Engineer: The target is an XRE family transcriptional regulator from Limosilactobacillus.

Target sequence: MDNLNEIAQELIKFEREHDMNDNQVAFGSHLSVERIHDIKSGNSNATDEEAELIERFMQSNNTSND

Starting minibinder: SMENASPAETAELVAHVRESAADFIEALKSKGKEQALKDIAQLRPLVEKALEEAGNNKEIRKALKEFQKALDDYERKLNA

Structure prediction before any mutation:
């Protein structure tokens, strides 16, 4: 069962908007860079915990959060 | 929050920081000089923010400073 493809699309947009790469996201979200690669590519679904960690990182770094 | 991490959470965060540092530096070896320098410059503010969030947690701070030194050492190598 897929964790929503939405997190992968959000990651791609976030990285473009903040000029970040997978290594930087991995560091900040407390996940391995391989997991970030796999999640973004759709090779593997993010678990609920992984998605929450990624969302928290993006929120903490988004100074213009709506 | 890193500052309020339990001893077990602290150990996990230290391991993550050290693993992230090793992975990040290894990934730089497959990149050209200019891209590697850009990646380092983009990571530094994230490490600085993590240092602020670590507060008085000496173990996490030590791991983060080791990461900063690794970035400095690699950047120096690229510019040599």
């Amino acid at each position: 069962m897929d964790n929503l493809n939405e997190i992968a699309q959000e990651l791609i947009k976030f990285e473009r908007e903040h000029d970040m790469n997978d290594n930087q996201v991995a560091f900040g979200s407390h996940l391995s860079v391989e997991r970030i690669h796999d999640i973004k590519s759709g090779n593997s679904n993010a678990t609920d915990e992984e998605a929450e960690l990624i969302e928290r990182f993006m929120q903490s770094n988004n100074t213009s959060n709506d | 929050s890193m500052e309020n991490a339990s001893p077990a959470e602290t150990a996990e965060l230290v391991a993550h920081v050290r693993e992230s540092a090793a992975d990040f530096i290894e990934a730089l070896k497959s990149k050209g000089k200019e891209q590697a320098l850009k990646d380092i410059a983009q990571l530094r503010p994230l490490v600085e923010k993590a240092l602020e969030e670590a507060g008085n947690n000496k173990e996490i701070r030590k791991a983060l400073k080791e990461f900063q030194k690794a970035l400095d050492d690699y950047e120096r190598k690229l510019n040599a």

Analyst: All structures and binding outcomes here are predicted rather than measured.

Engineer: What does methionine in place of the binder's Leu43 do?

Analyst: Predicted affinity rises sharply, and this mutant becomes the reference for further mutations. Both side chains reach from helix 2 to the target's Gln24 and Phe27, so the longer, more flexible methionine may simply fit that surface better.

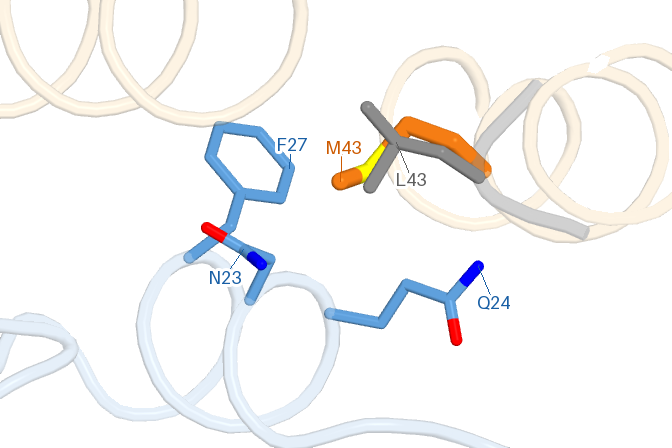
Methionine (orange) in place of Leu43 (gray), with target Gln24 and Phe27 in blue. Here and below, any dashes link polar atoms that lie close in one sampled model; the text counts only contacts that most of the models share.

Engineer: And isoleucine in place of His16, on helix 1?

Analyst: It is predicted to bind far worse. Histidine hydrogen-bonds to the backbone of target Phe27 and rests against target His30 and Leu31. Isoleucine's side chain cannot form that bond and keeps only the His30 contact.

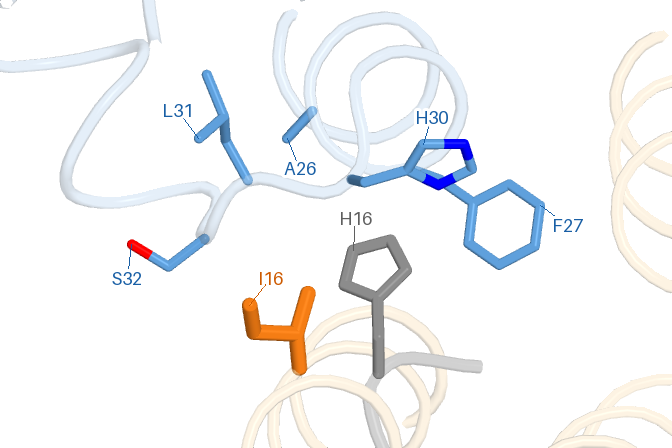
Isoleucine in place of His16, with target Phe27, His30 and Leu31.

Engineer: What about phenylalanine in place of Leu46, on helix 2?

Analyst: That comes out far behind in the prediction. Leucine touches target Met20, Gln24, Phe27 and Phe57. The ring loses Gln24, and binder Asp39 loses its backbone hydrogen bond to that residue, suggesting that the bulk displaces the helix.

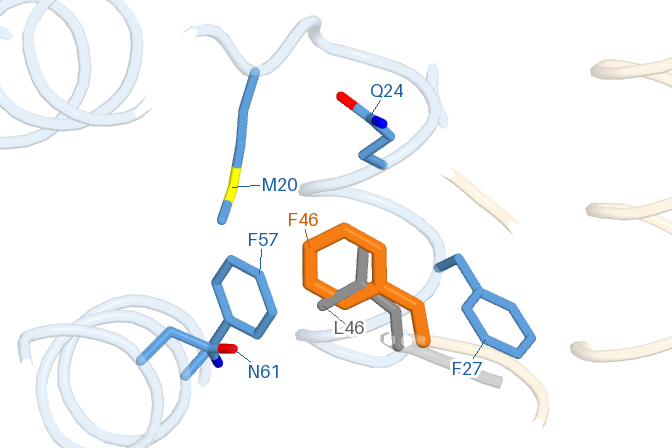
Phenylalanine in place of Leu46, with target Met20, Gln24, Phe27 and Phe57.

Engineer: Threonine in place of the binder's Ala27, on helix 1?

Analyst: It is inferior by the score. Either residue only grazes target Asn23, but binder Phe24 loses its contact there. Threonine's branched side chain may sit awkwardly in the helix.

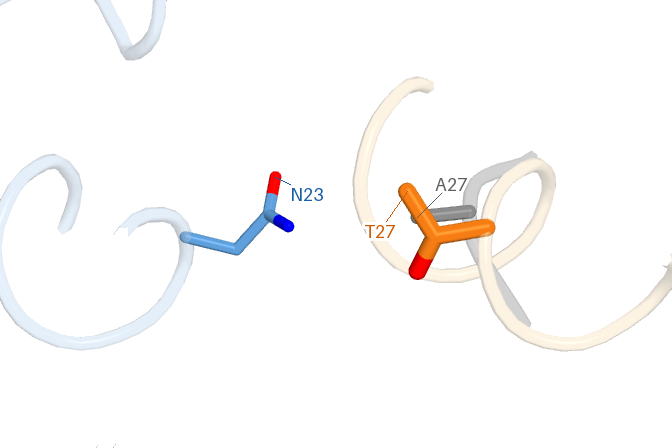
Threonine in place of Ala27, with target Asn23.

Engineer: And histidine in place of Ala27?

Analyst: The mutation is predicted to be neutral and is not kept. Histidine lies against target Asn23, which alanine hardly reaches, and hydrogen-bonds to target Asn21. These gains may only repay the cost of taking polar groups out of water.

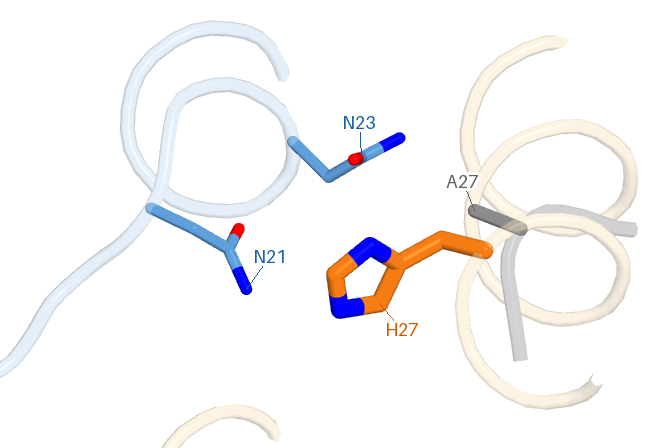
Histidine in place of Ala27, with target Asn21 and Asn23.

Engineer: How does lysine in place of Glu34 fare?

Analyst: Predicted affinity is about the same, so the reference stands. Neither residue at this helix 2 site holds a target contact. Binder His16 gains a hydrogen bond to the backbone of target Ala26, without evident benefit.

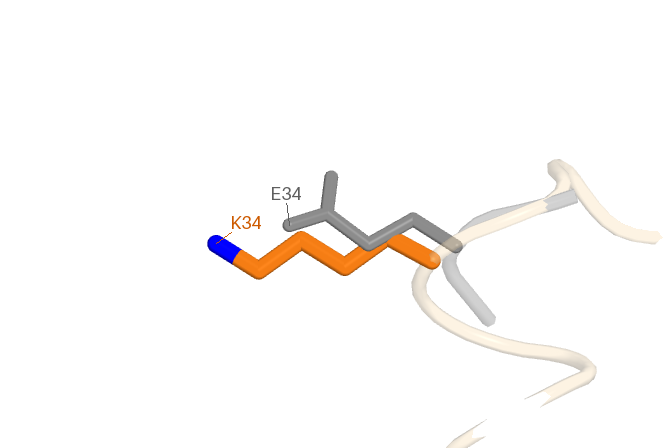
Lysine in place of Glu34, with no target residue near enough to draw.

Engineer: Tyrosine in place of Leu13, on helix 1?

Analyst: This mutant is predicted to bind better and becomes the reference. Leucine only brushes target His30, whereas tyrosine settles against it, probably because its ring offers histidine a broader, flatter face.

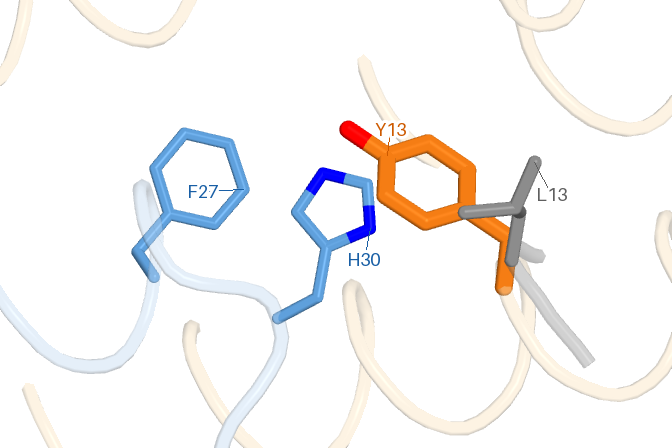
Tyrosine in place of Leu13, with target Phe27 and His30.

Engineer: What happens with lysine in place of Gln42, on helix 2?

Analyst: It comes out ahead in the prediction, joining Met43 and Tyr13 in the reference. Glutamine touches target Asp19 and hydrogen-bonds to its side chain and backbone. Lysine instead bonds to the backbone of target His18 and lies along target Asp19, Met20 and Gln24. That wider contact seems to outweigh the loss of binder Lys38's salt bridge to Asp19.

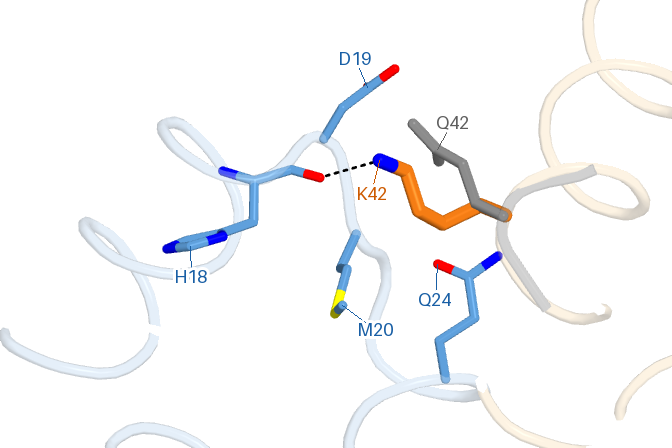
Lysine in place of Gln42, with target His18, Asp19, Met20 and Gln24.

Engineer: Isoleucine in place of Ser20, on helix 1?

Analyst: Predicted affinity falls steeply. Serine touches target Phe27, and isoleucine adds target Ala26. However, binder His16 loses its hydrogen bond and packing with Phe27, and binder Asp23 leaves target Val33. The larger side chain probably crowds the interface.

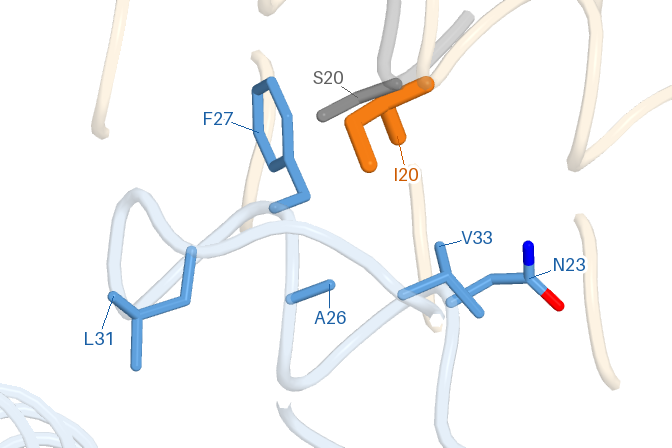
Isoleucine in place of Ser20, with target Ala26, Phe27 and Val33.

Engineer: And phenylalanine in place of Ser20?

Analyst: It is far inferior by the score. The ring extends beyond target Phe27 to target Asn23, Ala26 and Val33, and binder Lys42 gains a salt bridge to target Asp19. Yet binder His16 and Val17 both lose hold of Phe27, again suggesting room for only a small residue.

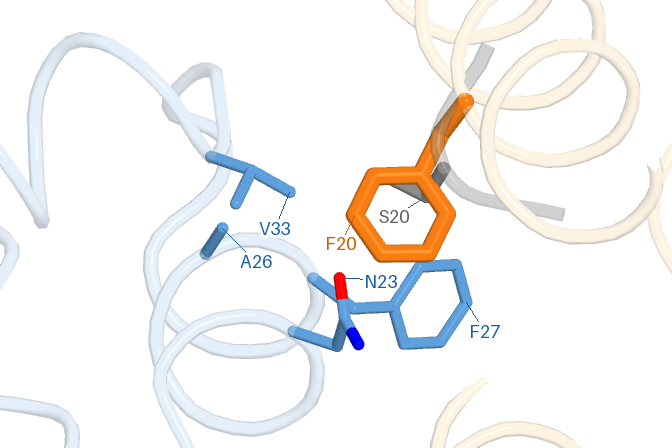
Phenylalanine in place of Ser20, with target Asn23, Ala26, Phe27 and Val33.

Engineer: What about phenylalanine in place of Asp23, on helix 1?

Analyst: That is predicted to be deleterious. Both residues lean on target Val33, so the contacts do not explain the drop.

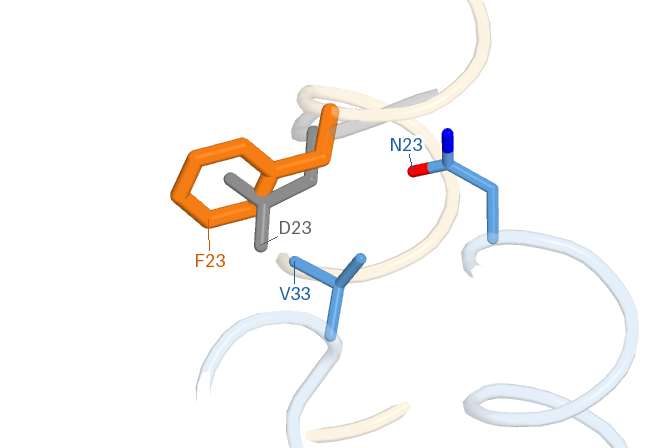
Phenylalanine in place of Asp23, with target Asn23 and Val33.

Engineer: Asparagine in place of Met43?

Analyst: The mutant is predicted to bind much worse. Methionine covers target Gln24 and Phe27, while asparagine merely skims Gln24. Binder His16 also stops packing against Phe27, and binder Lys42 against Gln24. Asparagine is probably too short and polar here.

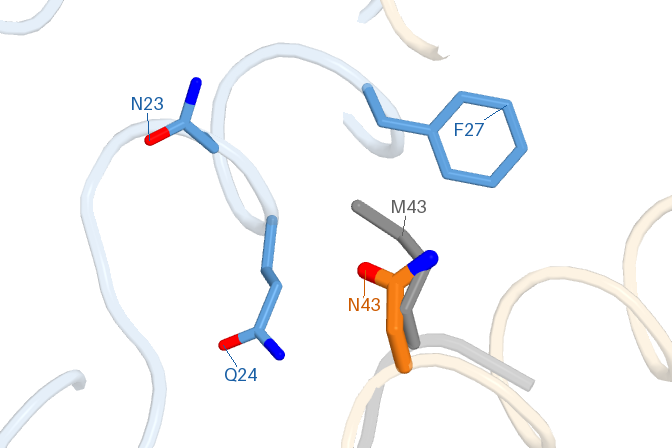
Asparagine in place of Met43, with target Gln24 and Phe27.

Engineer: How does tyrosine in place of His16 compare?

Analyst: It comes out far behind in the prediction. Tyrosine keeps histidine's packing partners but trades the backbone hydrogen bond at target Phe27 for ones at target Ala26 and Leu31. Binder Val17, Asp23 and Lys42 each lose a contact, so the longer ring may shift the binder.

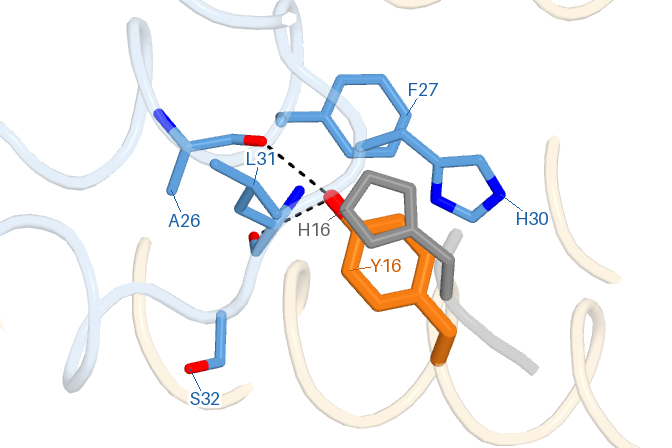
Tyrosine in place of His16, with target Ala26, Phe27, His30 and Leu31.

Engineer: Proline in place of Glu19?

Analyst: It is predicted to be strongly deleterious. Neither residue has a lasting target contact, but neighbouring binder Ser20 comes away from target Phe27. Proline lacks the backbone hydrogen that helices rely on and likely distorts helix 1.

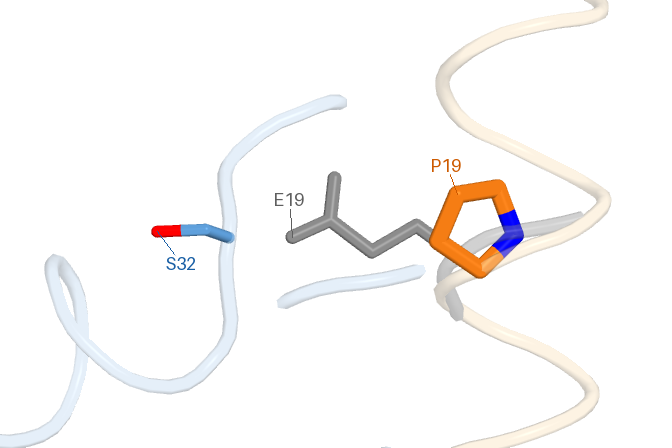
Proline in place of Glu19, with target Ser32.

Engineer: What does tyrosine in place of Met43 do?

Analyst: Predicted affinity falls a long way. Tyrosine still meets target Gln24 and Phe27 and adds a hydrogen bond to the backbone of target Asn23. But binder His16 and Val17 lose their packing with Phe27, and binder Asp39 its bond to target Asn21, as though the ring wedges the surfaces apart.

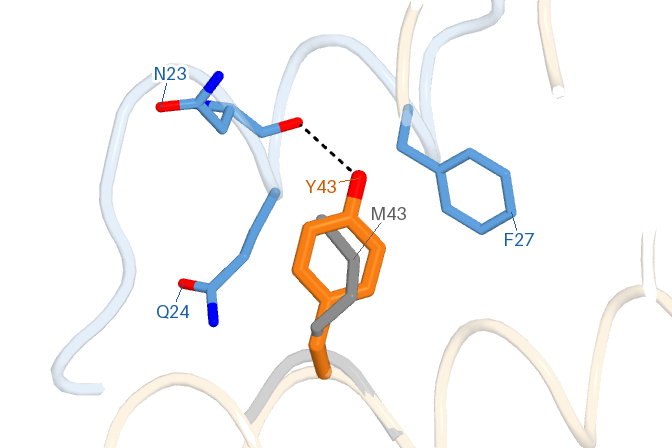
Tyrosine in place of Met43, with target Asn23, Gln24 and Phe27.

Engineer: Valine in place of His16?

Analyst: It is predicted to bind worse. Valine gives up histidine's hydrogen bond and packing with target Phe27 and seems too short to do more than graze target His30 and Leu31. Binder Ser20 loses Phe27 as well.

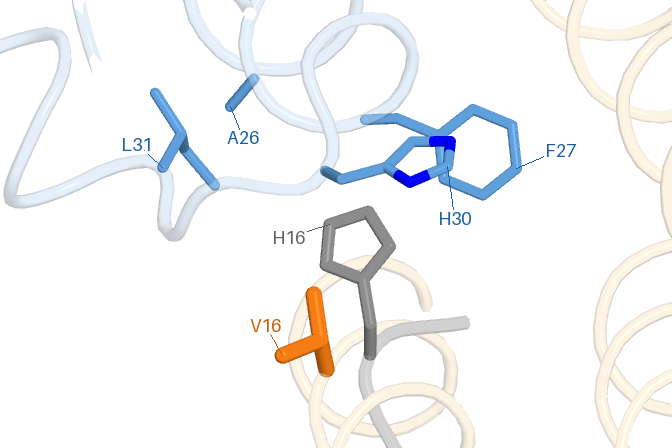
Valine in place of His16, with target Phe27, His30 and Leu31.

Engineer: And leucine in place of Glu19?

Analyst: It comes out about level in the prediction and is not kept. Like glutamate, leucine has no consistent target contact, which suggests that proline's penalty comes from the backbone rather than the lost charge.

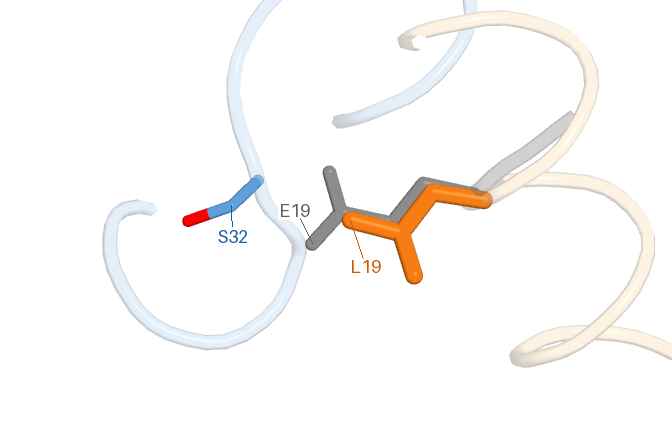
Leucine in place of Glu19, with target Ser32.

Engineer: Asparagine in place of Lys31, in a binder loop?

Analyst: That is predicted to be neutral, so lysine stays. Its faint touch on target Asn21 disappears, as does binder Asp39's hydrogen bond there, implying that neither contributes much.

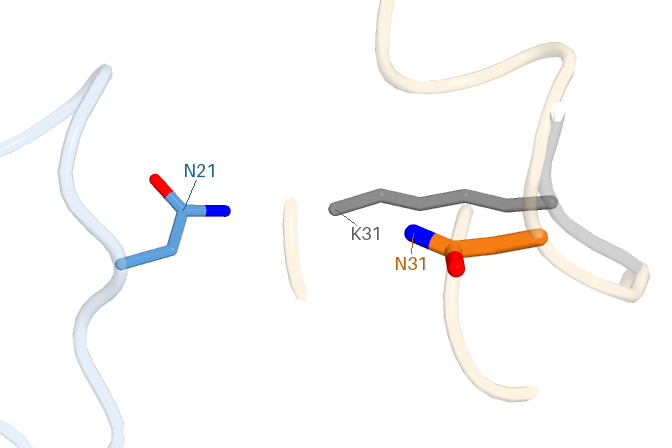
Asparagine in place of Lys31, with target Asn21.

Engineer: What about isoleucine in place of His16 on the current reference?

Analyst: It is inferior by the score. The hydrogen bond and packing with target Phe27 vanish, leaving glancing contacts with target His30 and Leu31. Isoleucine thus trails histidine in both backgrounds, though by less here.

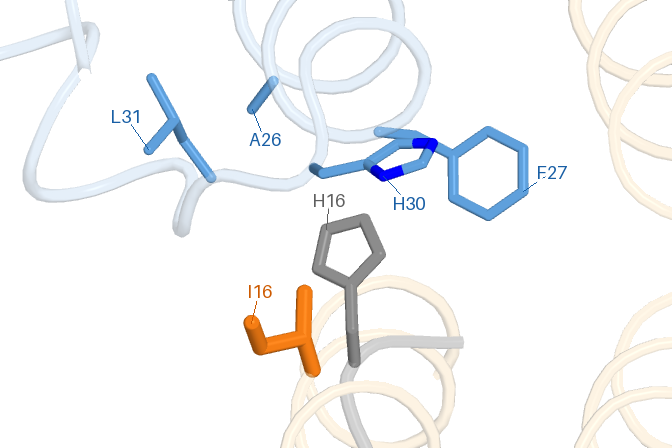
Isoleucine in place of His16, with target Ala26, Phe27, His30 and Leu31.

Engineer: Which design ranks highest overall?

Analyst: The one carrying Tyr13, Lys42 and Met43. It is predicted to bind far better than the start, with a confidently modelled interface.

Its sequence: SMENASPAETAEYVAHVRESAADFIEALKSKGKEQALKDIAKMRPLVEKALEEAGNNKEIRKALKEFQKALDDYERKLNA

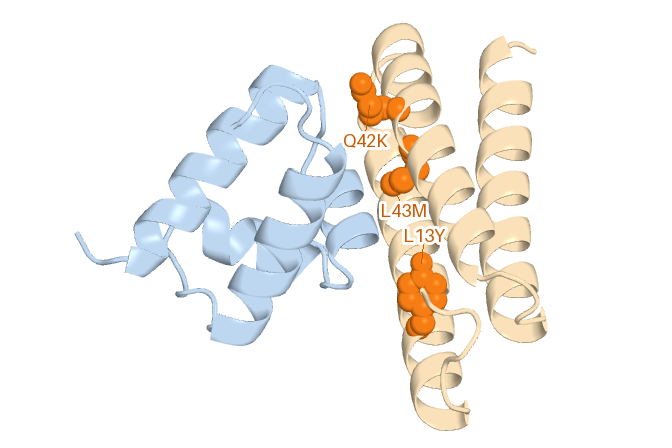
The final complex, with the target pale blue, the binder pale orange and side chains that differ from the start as orange spheres.

Engineer: What does this target want from a binder?

Analyst: The predictions favor a close fit around target Phe27, supplied by binder His16, Val17, Ser20, Met43, Leu46, Val47, Ala50, Leu64 and Phe67. On the binder, they prefer histidine at 16 for its bond to the target backbone, a small residue at 20, flexible, nonpolar methionine at 43 and leucine over phenylalanine at 46. Around that core, they favor tyrosine at 13 against target His30 and a long lysine at 42 reaching the backbone of target His18.

They disfavor bulk at binder position 20, a short polar residue or large ring at 43, phenylalanine at 23, threonine at 27 and proline within helix 1. Added contacts bring no predicted gain when they cost the existing hold on target Phe27.